# Interface mutations in a nanobody against a DUF951 domain-containing protein

The starting design was a 126-residue nanobody (VHH) modelled against a DUF951 domain-containing protein from Eubacteriales, possibly a single domain of it. All structures and binding outcomes here were computed, and none was measured experimentally.

Target sequence: MDVRIDDVLTLKKKHPCGSQAWQVLRIGADFKLRCLGCGHQIMSPRSNIEKNIRKITRDGETFSPTA

Starting design: EVQLQASGGGLVQAGGSLRLSCAASGRTSRLKFMAWFRQAPGKEREFVTAIITAVGTSSYTDSVKGRFTISRDNAKNTVYLEMNSLKPEDTAVYYCATSRNGAINQARVEENLDYWGQGTQVTVSS

Numbering is sequential along each chain rather than by an antibody scheme. Residues belong to the binder unless identified as the target's.

In CDR1, Arg30 formed a salt bridge with target Asp6, and Lys32 lay across the neighbouring strands. In CDR2, Ile52, Ala54 and Val55 met target Leu36, Val8, Thr57 and Ala21. In CDR3, Ala103 through Asn105 ran along the target's Leu36–Cys38 loop. Each design was made from the running best and compared with it.

## Asn101Gln/Ile104Val

In CDR3, Asn101 grazed target Arg34, while Ile104 made a backbone hydrogen bond with target Leu36 and rested on target Gly37. The pair of mutations was predicted to be harmful. No reliable pose emerged, leaving the cause unresolved.

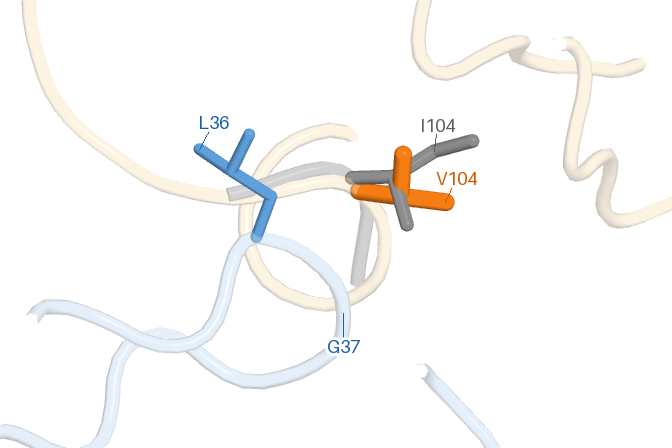
Ile104Val beside target Leu36 and Gly37, with the old side chain gray, the new one orange and target residues blue. Throughout, dashed lines are the polar contacts of just the one model drawn; some don't hold up in repeat predictions, and the text doesn't count them.

## Arg30Gly/Val55Ile

Arg30 paired with target Asp6, and Val55 touched target Ala21. Predicted affinity decreased. Gly30 only brushed the aspartate, Ile55 kept its contact, and CDR3 loosened around target Gly37. Lys32 gained a salt bridge to target Asp6 and Asn101 a hydrogen bond to target Gln23, apparently without compensating. Neither mutation was tested alone.

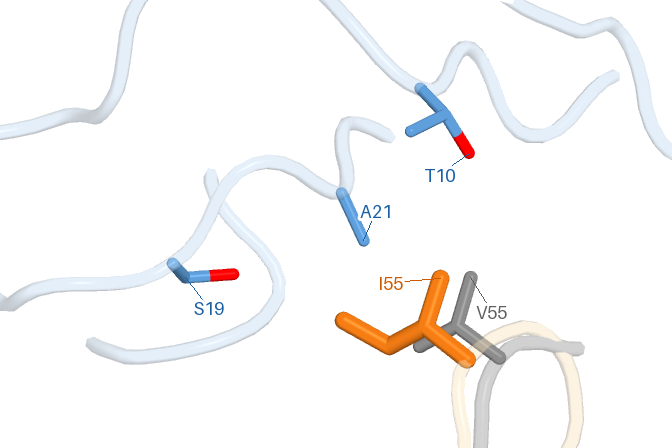
Val55Ile near target Thr10, Ser19 and Ala21.

## Asn101Pro/Asn105Ala

Asn101 lay at the edge of target Arg34, and Asn105 hydrogen-bonded to target Gly37 through both backbone and side chain. These mutations were expected to hurt, and the binder could not be placed with confidence. Alanine lacks the side-chain amide and proline restricts the backbone, so either could have contributed.

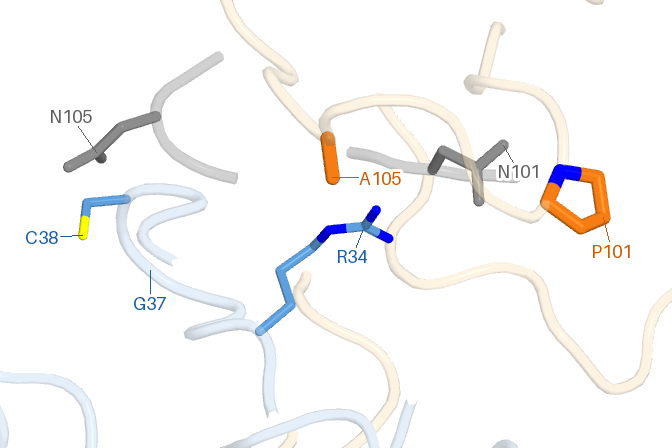
Asn101Pro/Asn105Ala laid onto the earlier design's pose, near target Arg34, Gly37 and Cys38.

## Ile104Val/Asn105Pro

The original residues formed backbone hydrogen bonds with target Leu36 and Gly37. Replacing both lowered predicted affinity and left the pose uncertain. Proline has no backbone NH to donate, which may have disrupted this pairing.

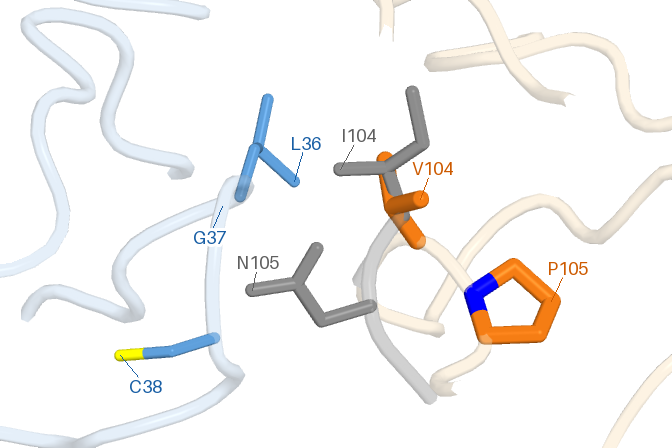
Ile104Val/Asn105Pro beside target Leu36, Gly37 and Cys38.

## Ala103Val/Asn105Leu

Ala103 nestled against target Leu36, Gly37 and Cys38, and Asn105 bonded to target Gly37. The combination was predicted to be harmful. Without a dependable pose, crowding at position 103 and loss of the amide at 105 both remained possible causes.

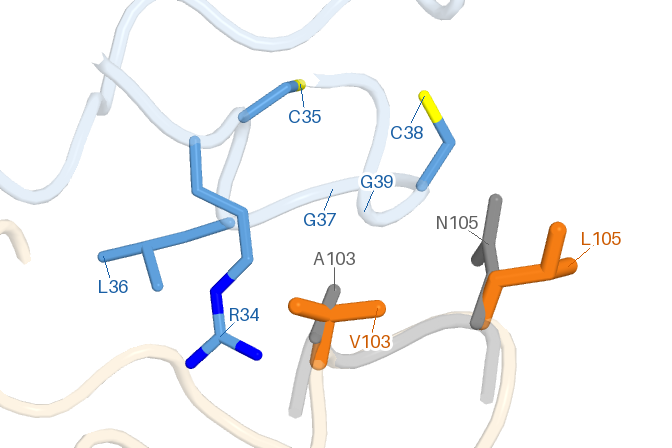
Ala103Val/Asn105Leu along target residues Arg34 to Gly39.

## Ile104Gln

Ile104 covered target Gly37 and bonded to the backbone of target Leu36. Glutamine was expected to hurt and gave no convincing complex. Since it could in principle make the same backbone bond, side-chain shape or polarity probably mattered.

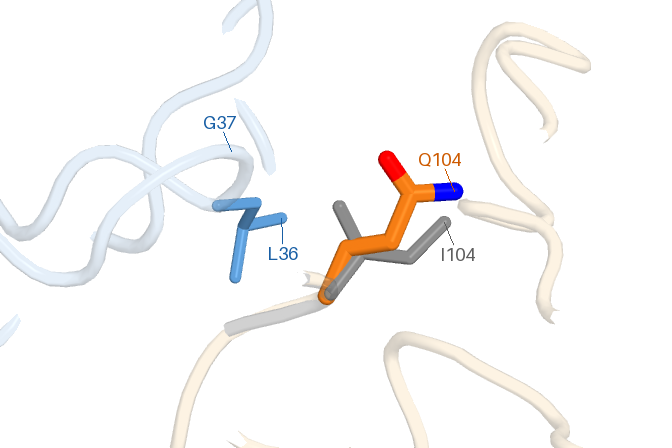
Ile104Gln beside target Leu36 and Gly37.

## Ile52Ser

Ile52 in CDR2 leaned on target Leu36. With serine, predicted affinity fell sharply, and no clear binding mode remained. A small polar side chain probably could not replace this hydrophobic contact.

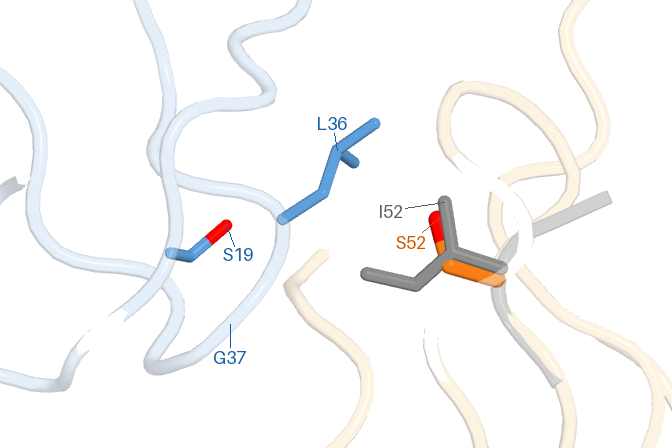
Ile52Ser laid onto the earlier design's pose, near target Ser19, Leu36 and Gly37.

## Arg30Lys/Thr57Glu

Arg30 was paired with target Asp6, whereas the binder's Thr57 in CDR2 had no stable contact. Predicted affinity increased, and this design became the running best. Lys30 preserved the salt bridge, Glu57 hydrogen-bonded to target Ser19 and the backbone of target Gln20, and Ile52 also reached target Ala21. The new hydrogen bonds were a plausible source of the gain, although this design did not separate the mutations.

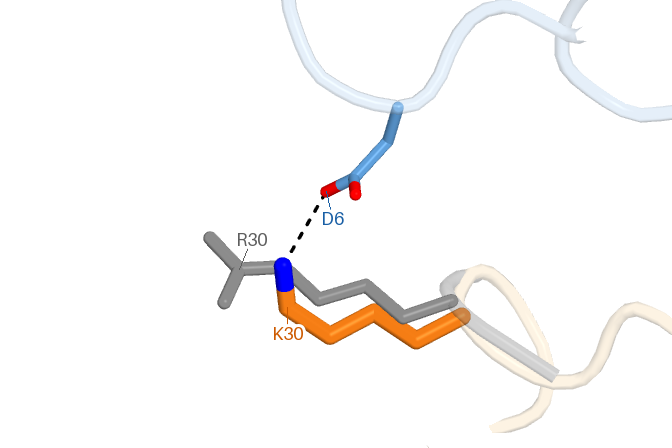
Arg30Lys beside target Asp6.

## Ser29Arg

Ser29 in CDR1 only skimmed target Asp59. Arginine was predicted to be helpful and was carried forward. It formed a salt bridge with target Asp6, suggesting that this acidic patch could use another long, positive side chain.

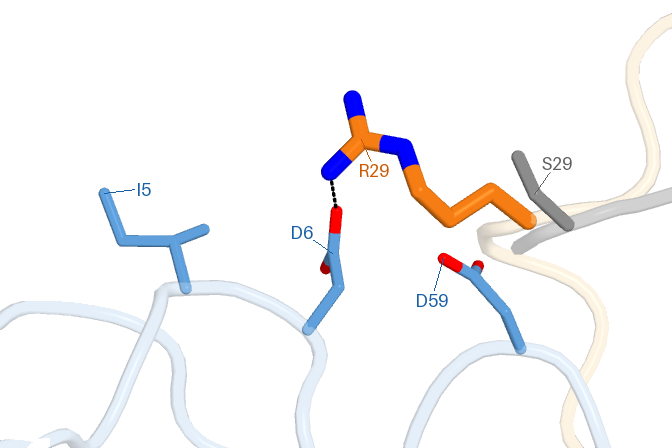
Ser29Arg near target Ile5, Asp6 and Asp59.

## Lys32Arg

Lys32 hydrogen-bonded to the backbone of target Asp6 and also touched target Val8, Gln23 and Leu36. The mutation was expected to hurt considerably. Arg32 kept the hydrogen bond and added a salt bridge with target Asp6, but lost target Val8. Its broad guanidinium group may have fitted poorly despite the matching charge.

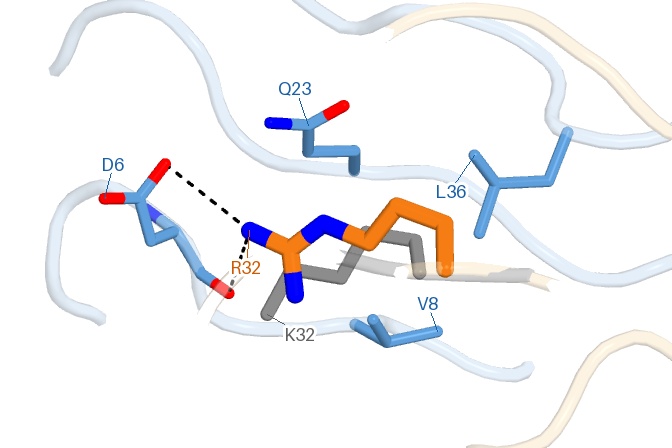
Lys32Arg among target Asp6, Val8, Gln23 and Leu36.

## Lys32Leu

The same lysine, spanning target Asp6, Val8, Gln23 and Leu36, was replaced by leucine. Predicted affinity dropped steeply. Leu32 retained only target Gln23, and Ile52 lost target Ala21. The site appeared to need both lysine's slender reach and its charged tip.

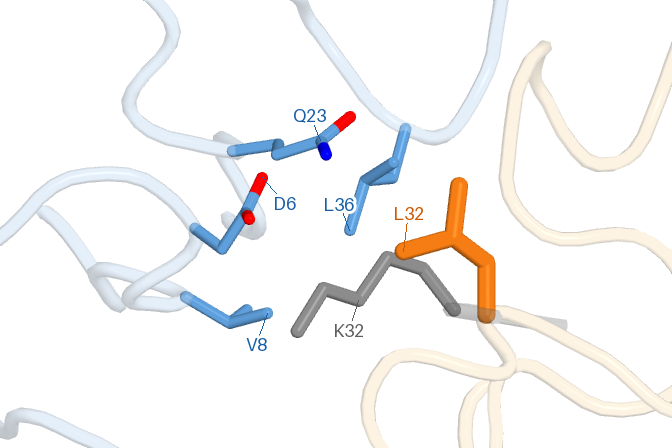
Lys32Leu among target Asp6, Val8, Gln23 and Leu36.

## Ala103Arg

Ala103 sat directly against the target's Leu36–Cys38 loop. Arginine was predicted to be very harmful, and the model found no trustworthy placement. There was probably too little room for a large side chain.

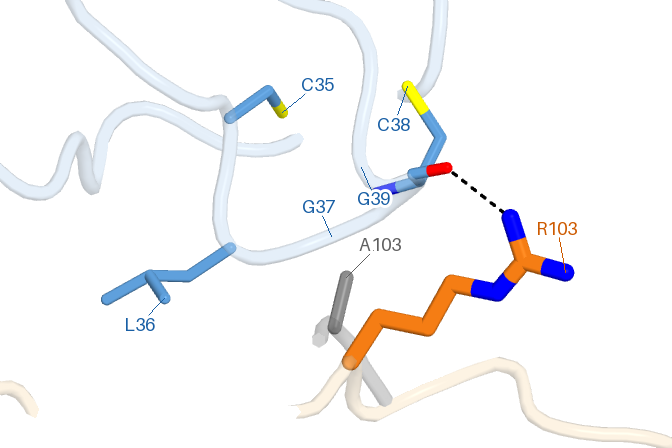
Ala103Arg along target residues Cys35 to Gly39.

## Glu57Leu/Ile104Val

Glu57 bonded to target Ser19 and Gln20, and Ile104 lay along target Leu36 and Gly37. A large decrease in predicted affinity followed, with the pose unresolved. Leucine cannot make glutamate's side-chain hydrogen bonds, but the accompanying valine prevented assigning the loss to it.

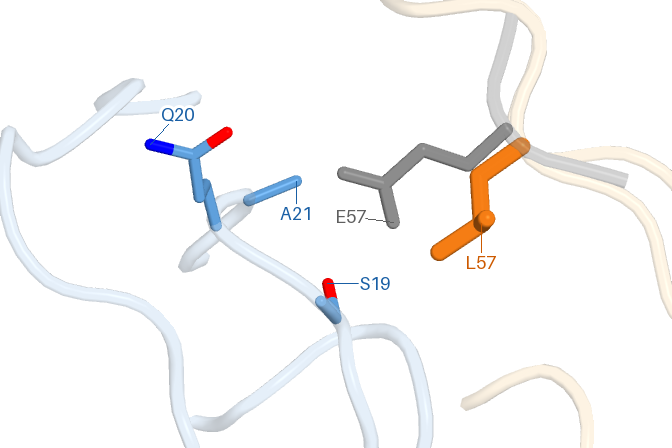
Glu57Leu near target Ser19, Gln20 and Ala21.

## Ile104Tyr

Ile104 adjoined target Leu36 and Gly37. Tyrosine was expected to hurt badly and yielded no credible pose. Together with the glutamine and the valine-containing designs, this suggested a need for isoleucine's particular shape, though valine was never tested alone.

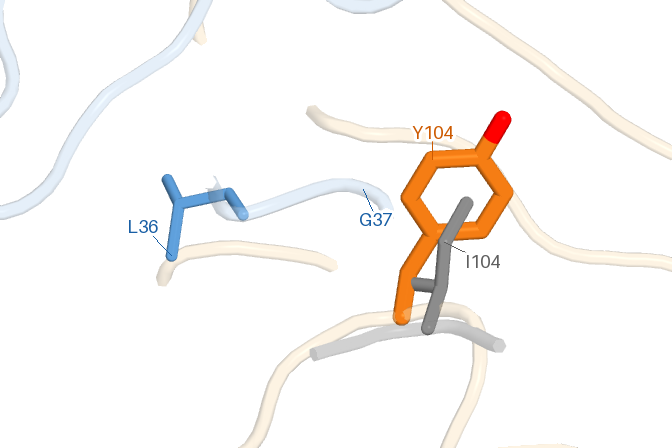
Ile104Tyr beside target Leu36 and Gly37.

## Ser99Gly

Ser99 in CDR3 had no persistent contact with the target. Glycine was predicted to be helpful, giving a new running best. Gly99 made no steady contact either, but the interface shifted. Arg29 settled against target Asp59, Lys30 formed a salt bridge to that residue, and Lys32 exchanged its backbone hydrogen bond to target Asp6 for a salt bridge. Lys32 lost target Leu36, and Ala103 lost target Gly37. Greater backbone freedom may have allowed the loops to reseat.

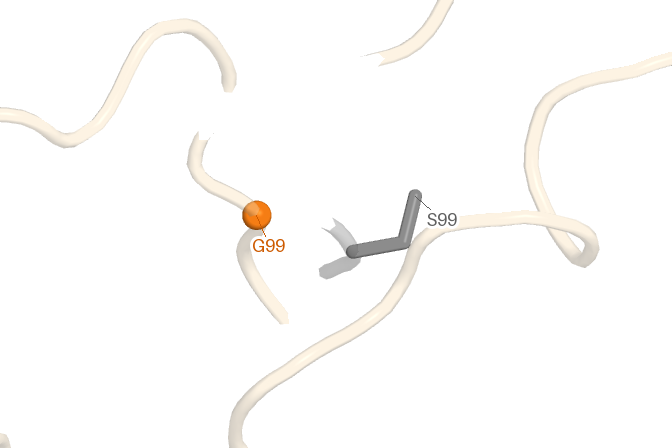
Ser99Gly, with no target residue close enough to be drawn.

## Asn101Met

In the running best, Asn101 hydrogen-bonded to target Gln23. Methionine reduced predicted affinity substantially. It only grazed target Gln23, Leu25 and Arg34, and Asn105 lost target Cys38 while regaining a hydrogen bond to target Gly37. A short polar side chain seemed better suited here.

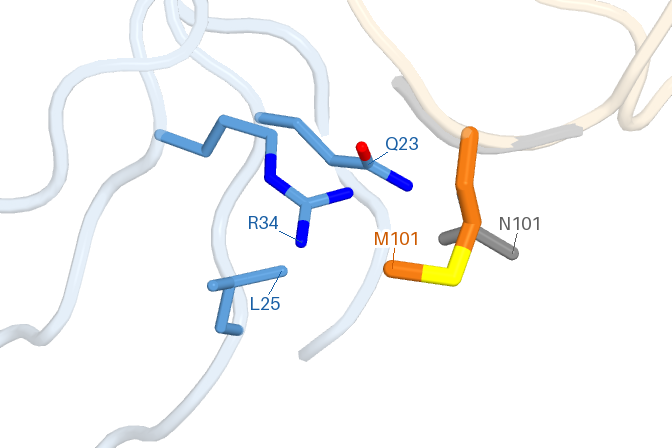
Asn101Met near target Gln23, Leu25 and Arg34.

## Lys32Gly/Arg108Glu

Lys32 paired with target Asp6 and touched target Val8 and Gln23, while Arg108 in CDR3 bonded to the backbone of target Cys38. Together the mutations were predicted to be very harmful. Neither replacement held a contact, Lys30 lost its salt bridge to target Asp6, and CDR2 lost contacts with target Thr10 and Ala21. Both mutations removed a positive hydrogen-bond donor, and either could have been responsible.

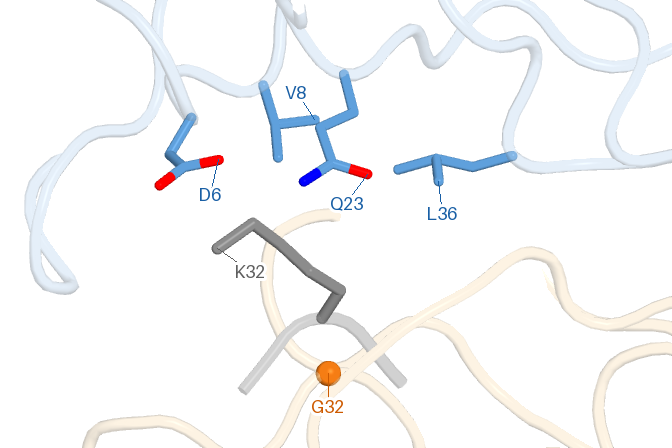
Lys32Gly near target Asp6, Val8, Gln23 and Leu36.

## Glu57Thr

Glu57, hydrogen-bonded to target Ser19 and Gln20, was returned to threonine. Predicted affinity decreased. Thr57 still touched target Ser19 but made neither bond, probably because it was too short. This reversion supported a contribution from glutamate to the earlier Arg30Lys/Thr57Glu gain.

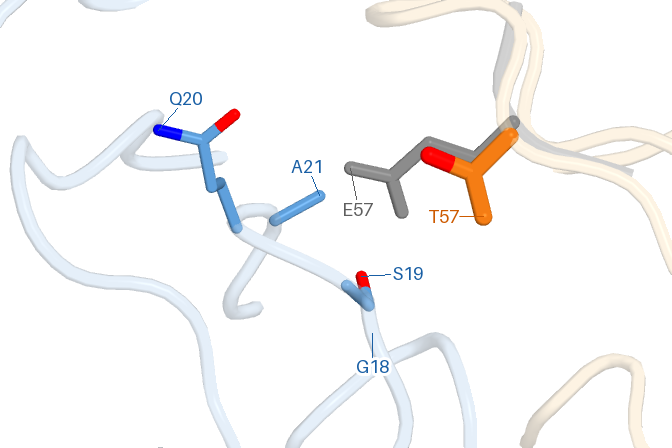
Glu57Thr near target Gly18, Ser19, Gln20 and Ala21.

## Arg29Lys

Arg29 rested against target Asp59. Lysine was predicted to be harmless but offered no clear gain, so arginine was retained. Lys29 made the same contact, suggesting that either long, positive side chain could serve.

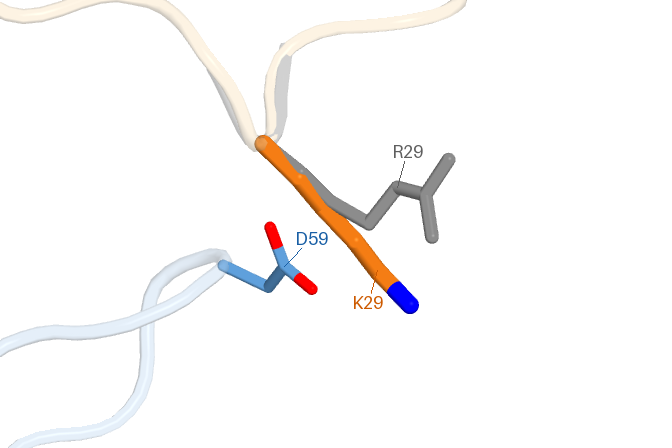
Arg29Lys beside target Asp59.

## Overall best design and target preferences

The best design carried Ser29Arg/Arg30Lys/Thr57Glu/Ser99Gly. Its interface was modelled with confidence, and its predicted affinity was far higher than that of the starting design.

Final design: EVQLQASGGGLVQAGGSLRLSCAASGRTRKLKFMAWFRQAPGKEREFVTAIITAVGESSYTDSVKGRFTISRDNAKNTVYLEMNSLKPEDTAVYYCATGRNGAINQARVEENLDYWGQGTQVTVSS

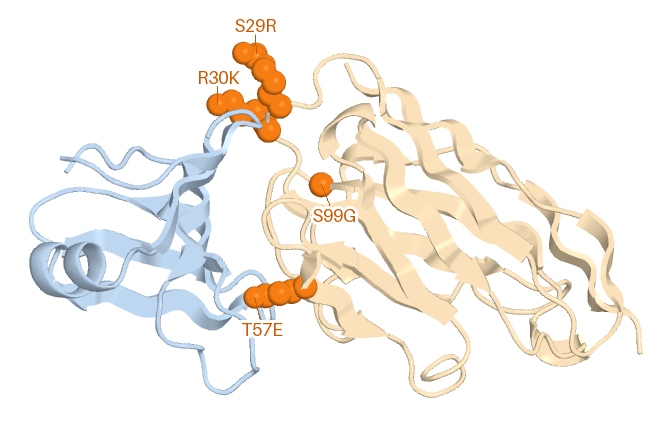
The final complex, with the target pale blue, the binder pale orange and side chains that differ from the start as orange spheres.

The predictions favored positive CDR1 side chains facing target Asp6 and Asp59: arginine or lysine at 29, lysine at 30, and specifically lysine at 32, where it also covered target Val8 and Gln23. In CDR2 they favored hydrophobic Ile52 against target Ala21 and Leu36, and Glu57 reaching target Ser19 and Gln20.

In CDR3, the predictions favored glycine at 99, Asn101 bonding to target Gln23, a small residue at 103 and isoleucine at 104. Ile104 and Asn105 paired with the backbone of the target's Leu36–Cys38 loop, supported by Arg108, although positions 105 and 108 were never varied alone. They disfavored bulk at 103, replacement of Lys32 or Ile104, a small polar residue at 52, and loss of the side-chain hydrogen bonds at 57 or 101.